Side-chain replacements in a minibinder against a Nocardia brasiliensis MaoC/PaaZ C-terminal domain-containing protein

Target sequence: PPPPPPRGARAHPYTPIFWGPFSRGAPPPGPPREPSPPHAFDERLRTRAPDWTAAQTFDADQTFRYAEAAGDPMPIHLDDDFAKAMGLPGIIVHGLCTIAFVSHALLTRVSPDVPARLKRLAVRLSSPAQPGQTITTSAWSAGRGRYVFETRSDSGKFVIQDGLAEFAHAQEETT

Starting 72-residue binder: QDILETIRRMNELEYEYPGATVIIEKLDDGSTRFRFRVPPPDDPDPPDPDPDDDDLEFDFERFLEIAYGLLQ

The site on this MaoC/PaaZ protein combined a largely nonpolar helical surface, including Ala70, Leu96 and Ala100, with an exposed strand running from Lys119 to Leu125. The binder laid two helices against the former and paired its first strand with the latter. All structures and binding effects described here were predicted by computation, not measured.

1. The first mutant combined L64V and Y68S in the binder's second helix, where Leu64 had touched target Leu107 and Tyr68 target His104. The predicted outcome for target engagement was essentially no change, and the starting design remained the current lead. Val64 kept its contact while Ser68 only grazed target His104, suggesting that the tyrosine ring had contributed little.

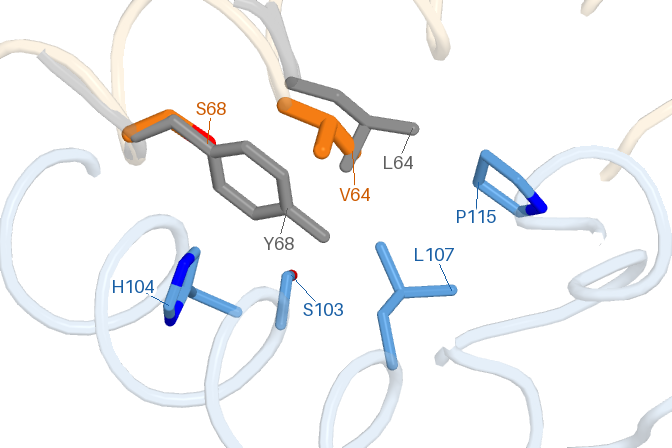
Replacements L64V and Y68S (old side chains gray, new ones orange) beside target Ser103, His104 and Leu107 (blue). Here and below, any dashes link polar atoms that lie close in one sampled model; only those that persist from model to model count as bonds in the text.

2. N11L, R35K and V38L came next. Binder Asn11 had hydrogen-bonded to target Asp72 and Arg35 to target Ser36, while Val38 had no stable partner. Predicted affinity held, and the lead was unchanged. Both hydrogen bonds disappeared, but Leu11 met target Met74 and Ile76, so nonpolar packing may have compensated.

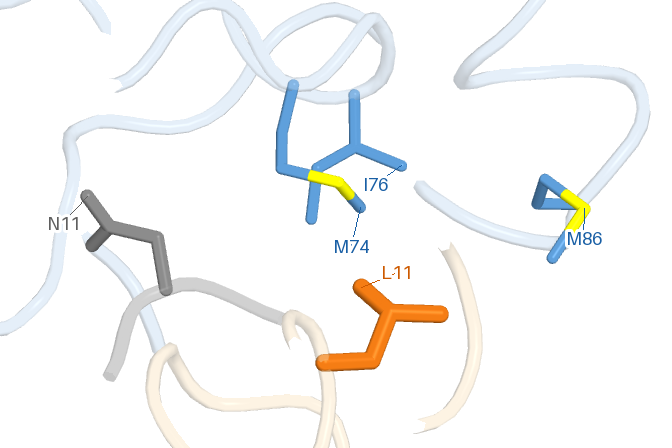
N11L near target Met74, Ile76 and Met86, with the old binder superimposed on the new pose.

3. Y17W and D50Y altered binder loop residues that had rested on target Phe18 and Pro29, respectively. With these in place, the binder was modelled to bind about as before, and neither was kept. Neither new ring engaged the target steadily, although new contacts, including binder Phe34 with target Leu96, may have offset the losses.

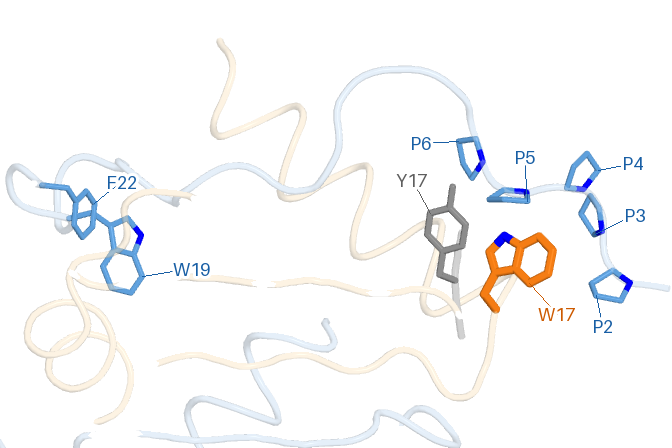
Y17W with target Trp19, Phe22 and Pro2 to Pro6.

4. E12D shortened a binder side chain lying against target Met74, and D52E lengthened one that had brushed target Arg33. The pair was predicted to spare affinity, leaving the lead in place. Asp12 scarcely reached target Met74 and Glu52 met target Pro28. Both replacements conserved charge, which perhaps limited their effect.

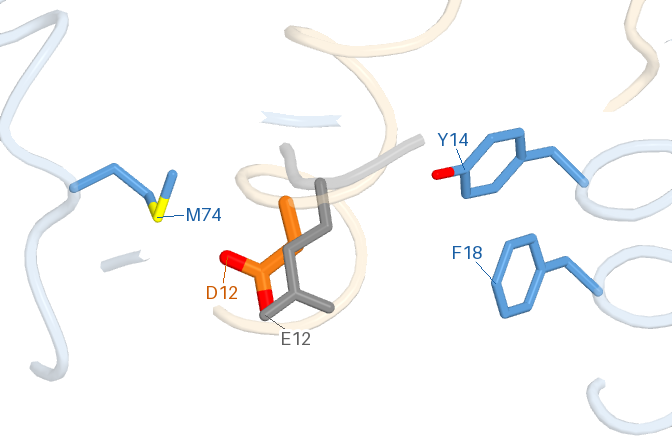
E12D with target Tyr14, Phe18 and Met74.

5. N11D, Y15F and E25D were made together. Binder Asn11 had contacted target Asp72 and His94, Tyr15 target Ile76 and Met86, and Glu25 target Arg120. In the modelled complex, this mutant bound more favorably and became the current lead. Asp11 hydrogen-bonded to target His77 despite the nearby negative charge of target Asp72, Phe15 added target Met74 to its partners, and Asp25 formed a salt bridge with target Arg120. The ion pair and a more nonpolar ring on a hydrophobic patch were plausible contributors, though no replacement was isolated.

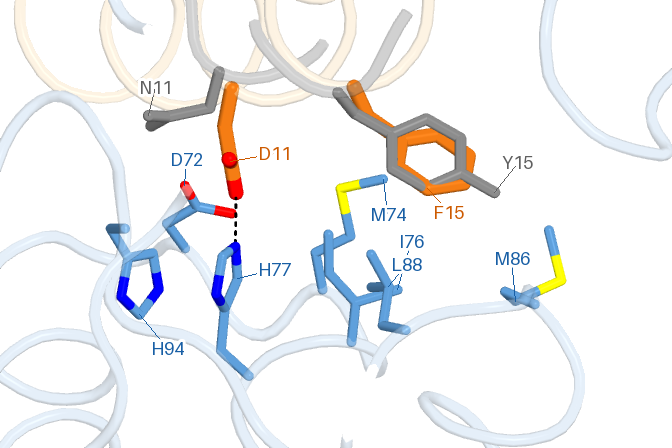
N11D and Y15F among target Asp72, Met74, Ile76, His77 and Met86.

6. The next mutant carried L4V, L13I and A20G. Binder Leu4 had touched target Ala70 and Leu13 target Ile17, while Ala20 had shared a backbone hydrogen bond with target Leu125. It was predicted to underperform the current lead by a wide margin and was discarded. No reliable pose emerged, so contacts could not explain the result. In general, β-branched residues suit helices less well than leucine, and glycine loosens a backbone.

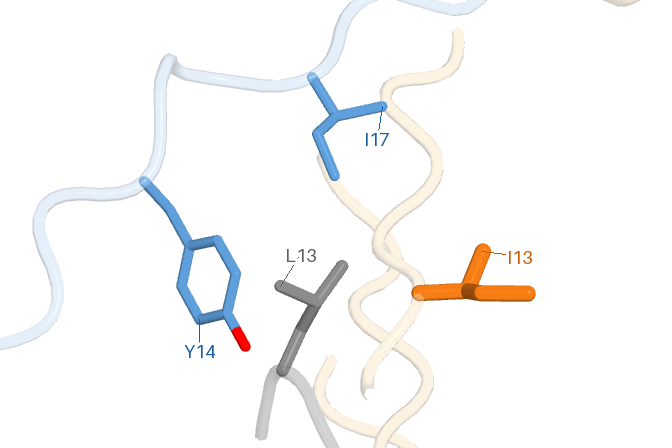
L13I near target Tyr14 and Ile17, with the mutant superimposed on the earlier pose.

7. D29P changed a binder loop residue without a stable partner, and Y68L replaced a tyrosine that had hydrogen-bonded to target Ser103 and the backbone of target His104. The predicted outcome for engagement was a large improvement, and both were carried forward. Leu68 settled against target Ala100, Phe101 and His104, Pro29 grazed the target's C-terminal end, and binder Lys26 gained a salt bridge to target Glu173. Leucine may have suited this largely nonpolar patch and proline may have stiffened the loop, but their effects could not be separated.

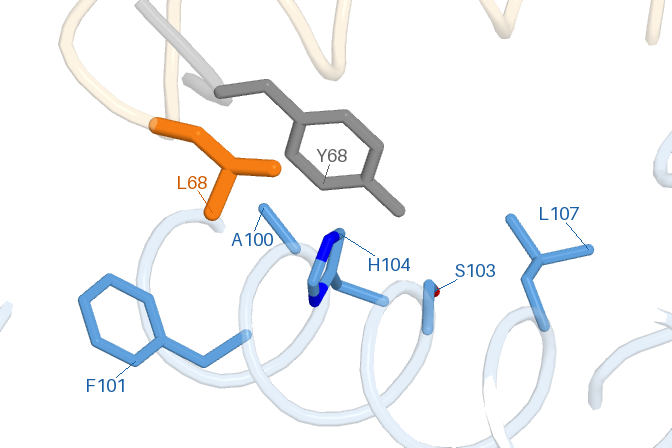
Y68L with target Ala100, Phe101, Ser103 and His104.

8. M10W and D45L replaced binder Met10, which had lain against target Leu96, and Asp45, which had brushed target Arg33 and Glu34. As a result, computed affinity fell sharply, and the lead stood. Trp10 spread over target Gly95, Leu96, Ile99 and Leu125, while Leu45 made only glancing contacts. The bulky indole may have displaced the binder, whose Leu68 lost target Ala100.

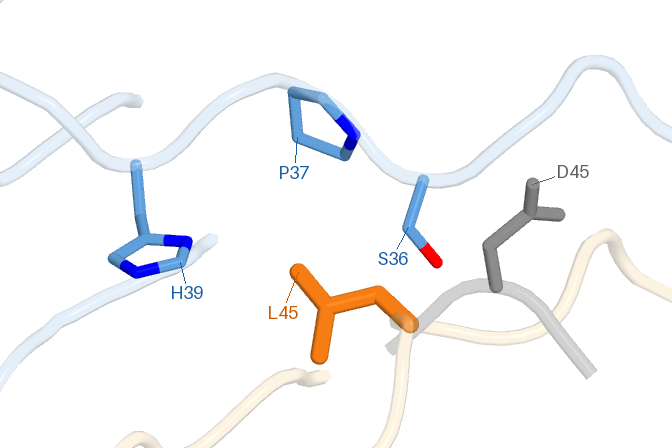
D45L near target Ser36, Pro37 and His39, with the old binder superimposed on the new pose.

9. I7L, D11L and P40Q followed. Binder Ile7 had touched target Ala70, Asp11 target Asp72 and Leu96, and Pro40 nothing consistently. With these replacements, the binder was expected to bind far more loosely, and they were dropped. It took a different pose, with Leu7 on target Trp19 and both Leu11 and Gln40 disengaged. Leucine had been tolerated at position 11 in mutant 2, so any role here probably reflected loss of the aspartate in the newer pose.

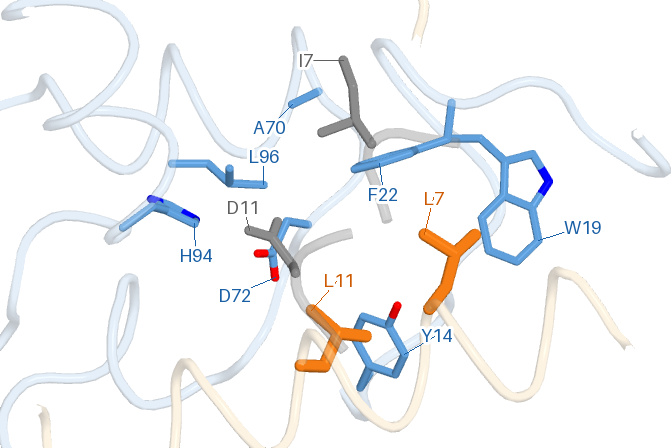
I7L and D11L with target Trp19, Ala70, Asp72 and Leu96.

10. I7M and I23T replaced two binder isoleucines, the first against target Ala70 and the second skimming target Arg120 to Ala122. This mutant was predicted to outbind the current lead and succeeded it. Met7 reached target Tyr66, whereas Thr23 kept the same faint contacts. A flexible methionine against an aromatic ring offered one explanation, although threonine might also have suited the exposed strand position.

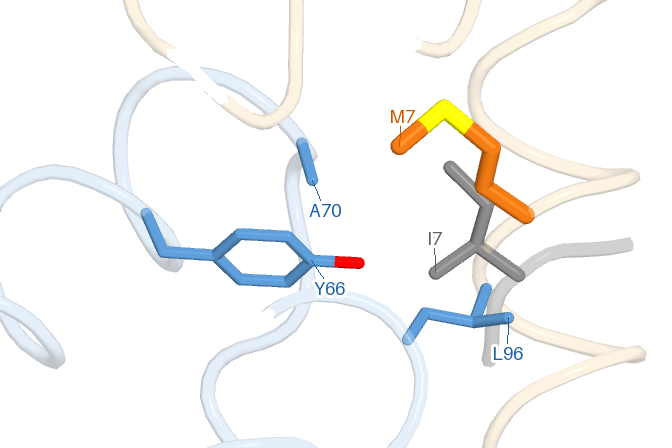
I7M with target Tyr66, Ala70 and Leu96.

11. M10I and D25T altered the binder residues that had packed against target Leu96 and paired with target Arg120, respectively. The computed outcome for engagement was a large loss, and neither was retained. The mutant could not be placed reliably, leaving the cause uncertain, but threonine could not have preserved the salt bridge and isoleucine lacked methionine's reach.

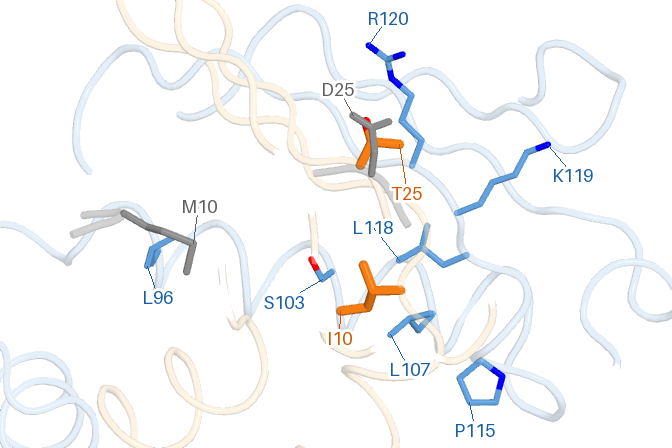
M10I and D25T with target Leu96, Lys119 and Arg120, the mutant superimposed on the earlier pose.

12. K26Q was paired with L70E. Binder Lys26 had hydrogen-bonded to the target backbone at Ala116 and Lys119, and Leu70 by then had no stable partner. Predicted affinity decreased, so the lead was kept. Gln26 preserved the bond to target Lys119 but exchanged target Ala116 for Pro115 and Leu118, while Glu70 remained free. The accompanying shift separated binder Asp11 from target Leu96 and cost binder Ile24 its packing on target Leu121, possibly outweighing the new bonds.

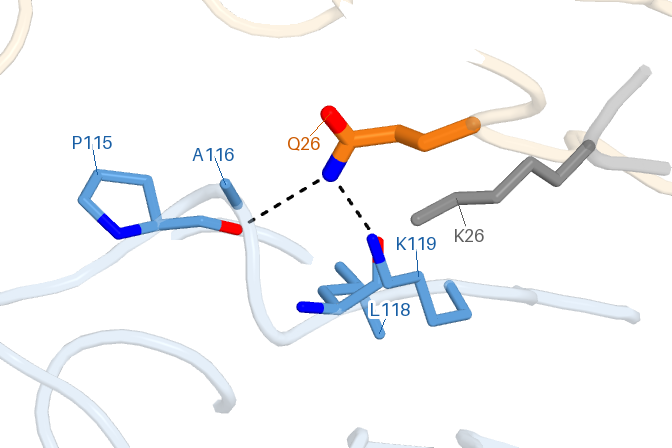
K26Q near target Pro115, Ala116, Leu118 and Lys119, with the old binder superimposed on the new pose.

13. D48P and D55E changed two binder loop residues that had no steady hold on the target. The resulting binder was modelled to bind far more loosely and was set aside. Neither new residue engaged the target, so local contacts gave no explanation. An indirect effect was possible, since binder Asp11 lost its hydrogen bond to the backbone of target Leu96.

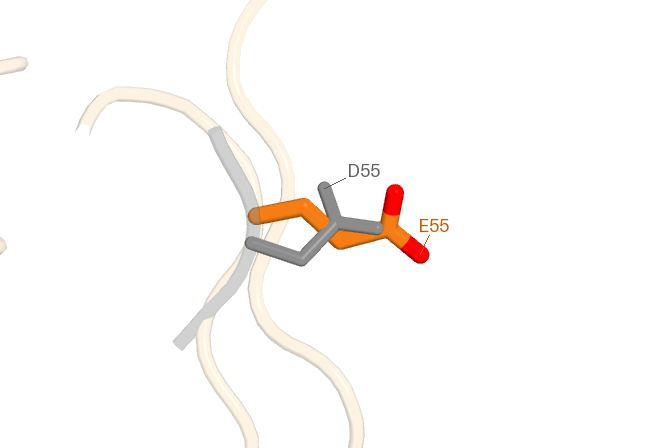
D55E, with no target residue close enough to be drawn.

14. F15E and F60A replaced two binder rings, Phe15 on target Ile76 and Phe60 on target Ser103 and Leu118. They were predicted to compromise affinity severely and were not kept. Glu15 hydrogen-bonded to target His77, but Ala60 no longer reached the target. One polar bond probably could not repay the nonpolar packing lost from both helices.

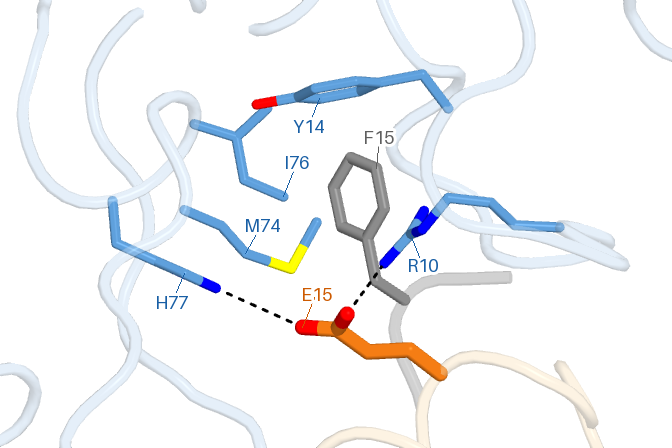
F15E with target Met74, Ile76 and His77.

15. E14K, I24A and F36M were combined. Binder Glu14 had lain against target Leu125, Ile24 had packed and backbone-paired with target Leu121, and Phe36 had grazed target Leu96. In the modelled complex, the mutant bound far less favorably than the current lead and was rejected. Lys14 still touched target Leu125 and Met36 met target Leu96, while Ala24 kept only its backbone bond. Lost strand packing, charge reversal or a disturbed binder core could each have contributed.

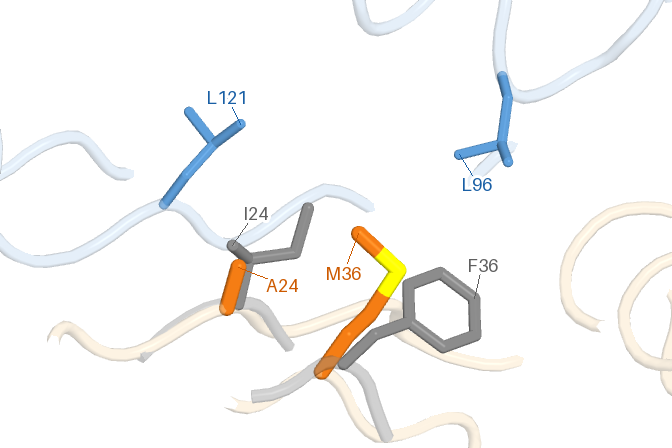
I24A and F36M near target Leu96 and Leu121, with the old binder superimposed on the new pose.

Mutant 10 was the best design overall, carrying I7M, N11D, Y15F, I23T, E25D, D29P and Y68L. Its interface was modelled with confidence, and its predicted binding far exceeded that of the starting design.

Final sequence: QDILETMRRMDELEFEYPGATVTIDKLDPGSTRFRFRVPPPDDPDPPDPDPDDDDLEFDFERFLEIALGLLQ

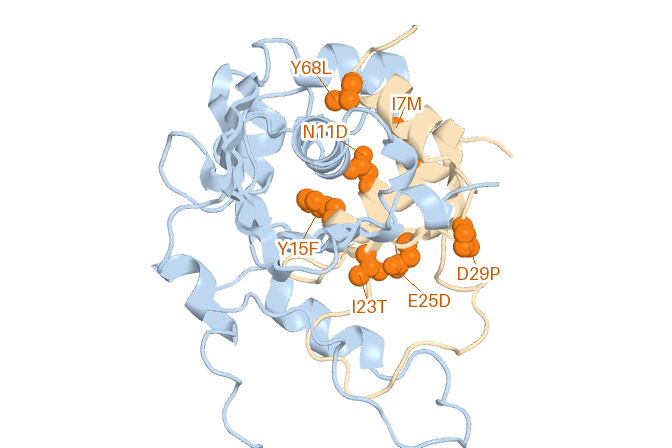
The final complex, with the target pale blue, the binder pale orange and side chains differing from the start as orange spheres.

The predictions favored a binder strand paired through positions 22, 24 and 26 with target Val123, Leu121 and Lys119, bearing a substantial nonpolar side chain at 24, aspartate at 25 for target Arg120, and lysine at 26. In the first helix they favored methionines at 7 and 10 against target Tyr66 and Leu96, aspartate at 11 bonded to target Tyr66 and the Gly95 and Leu96 backbone, and phenylalanine at 15 on target Ile76. In the second they favored phenylalanine at 60 on target Leu118 and leucine at 68 over target Ala100 and Phe101. They disfavored mutants with bulky or β-branched residues at 10, a charge at 15, or truncation at 24 or 60, and even loop replacements away from the interface could be costly. Because replacements were always combined, each positional preference remained an inference.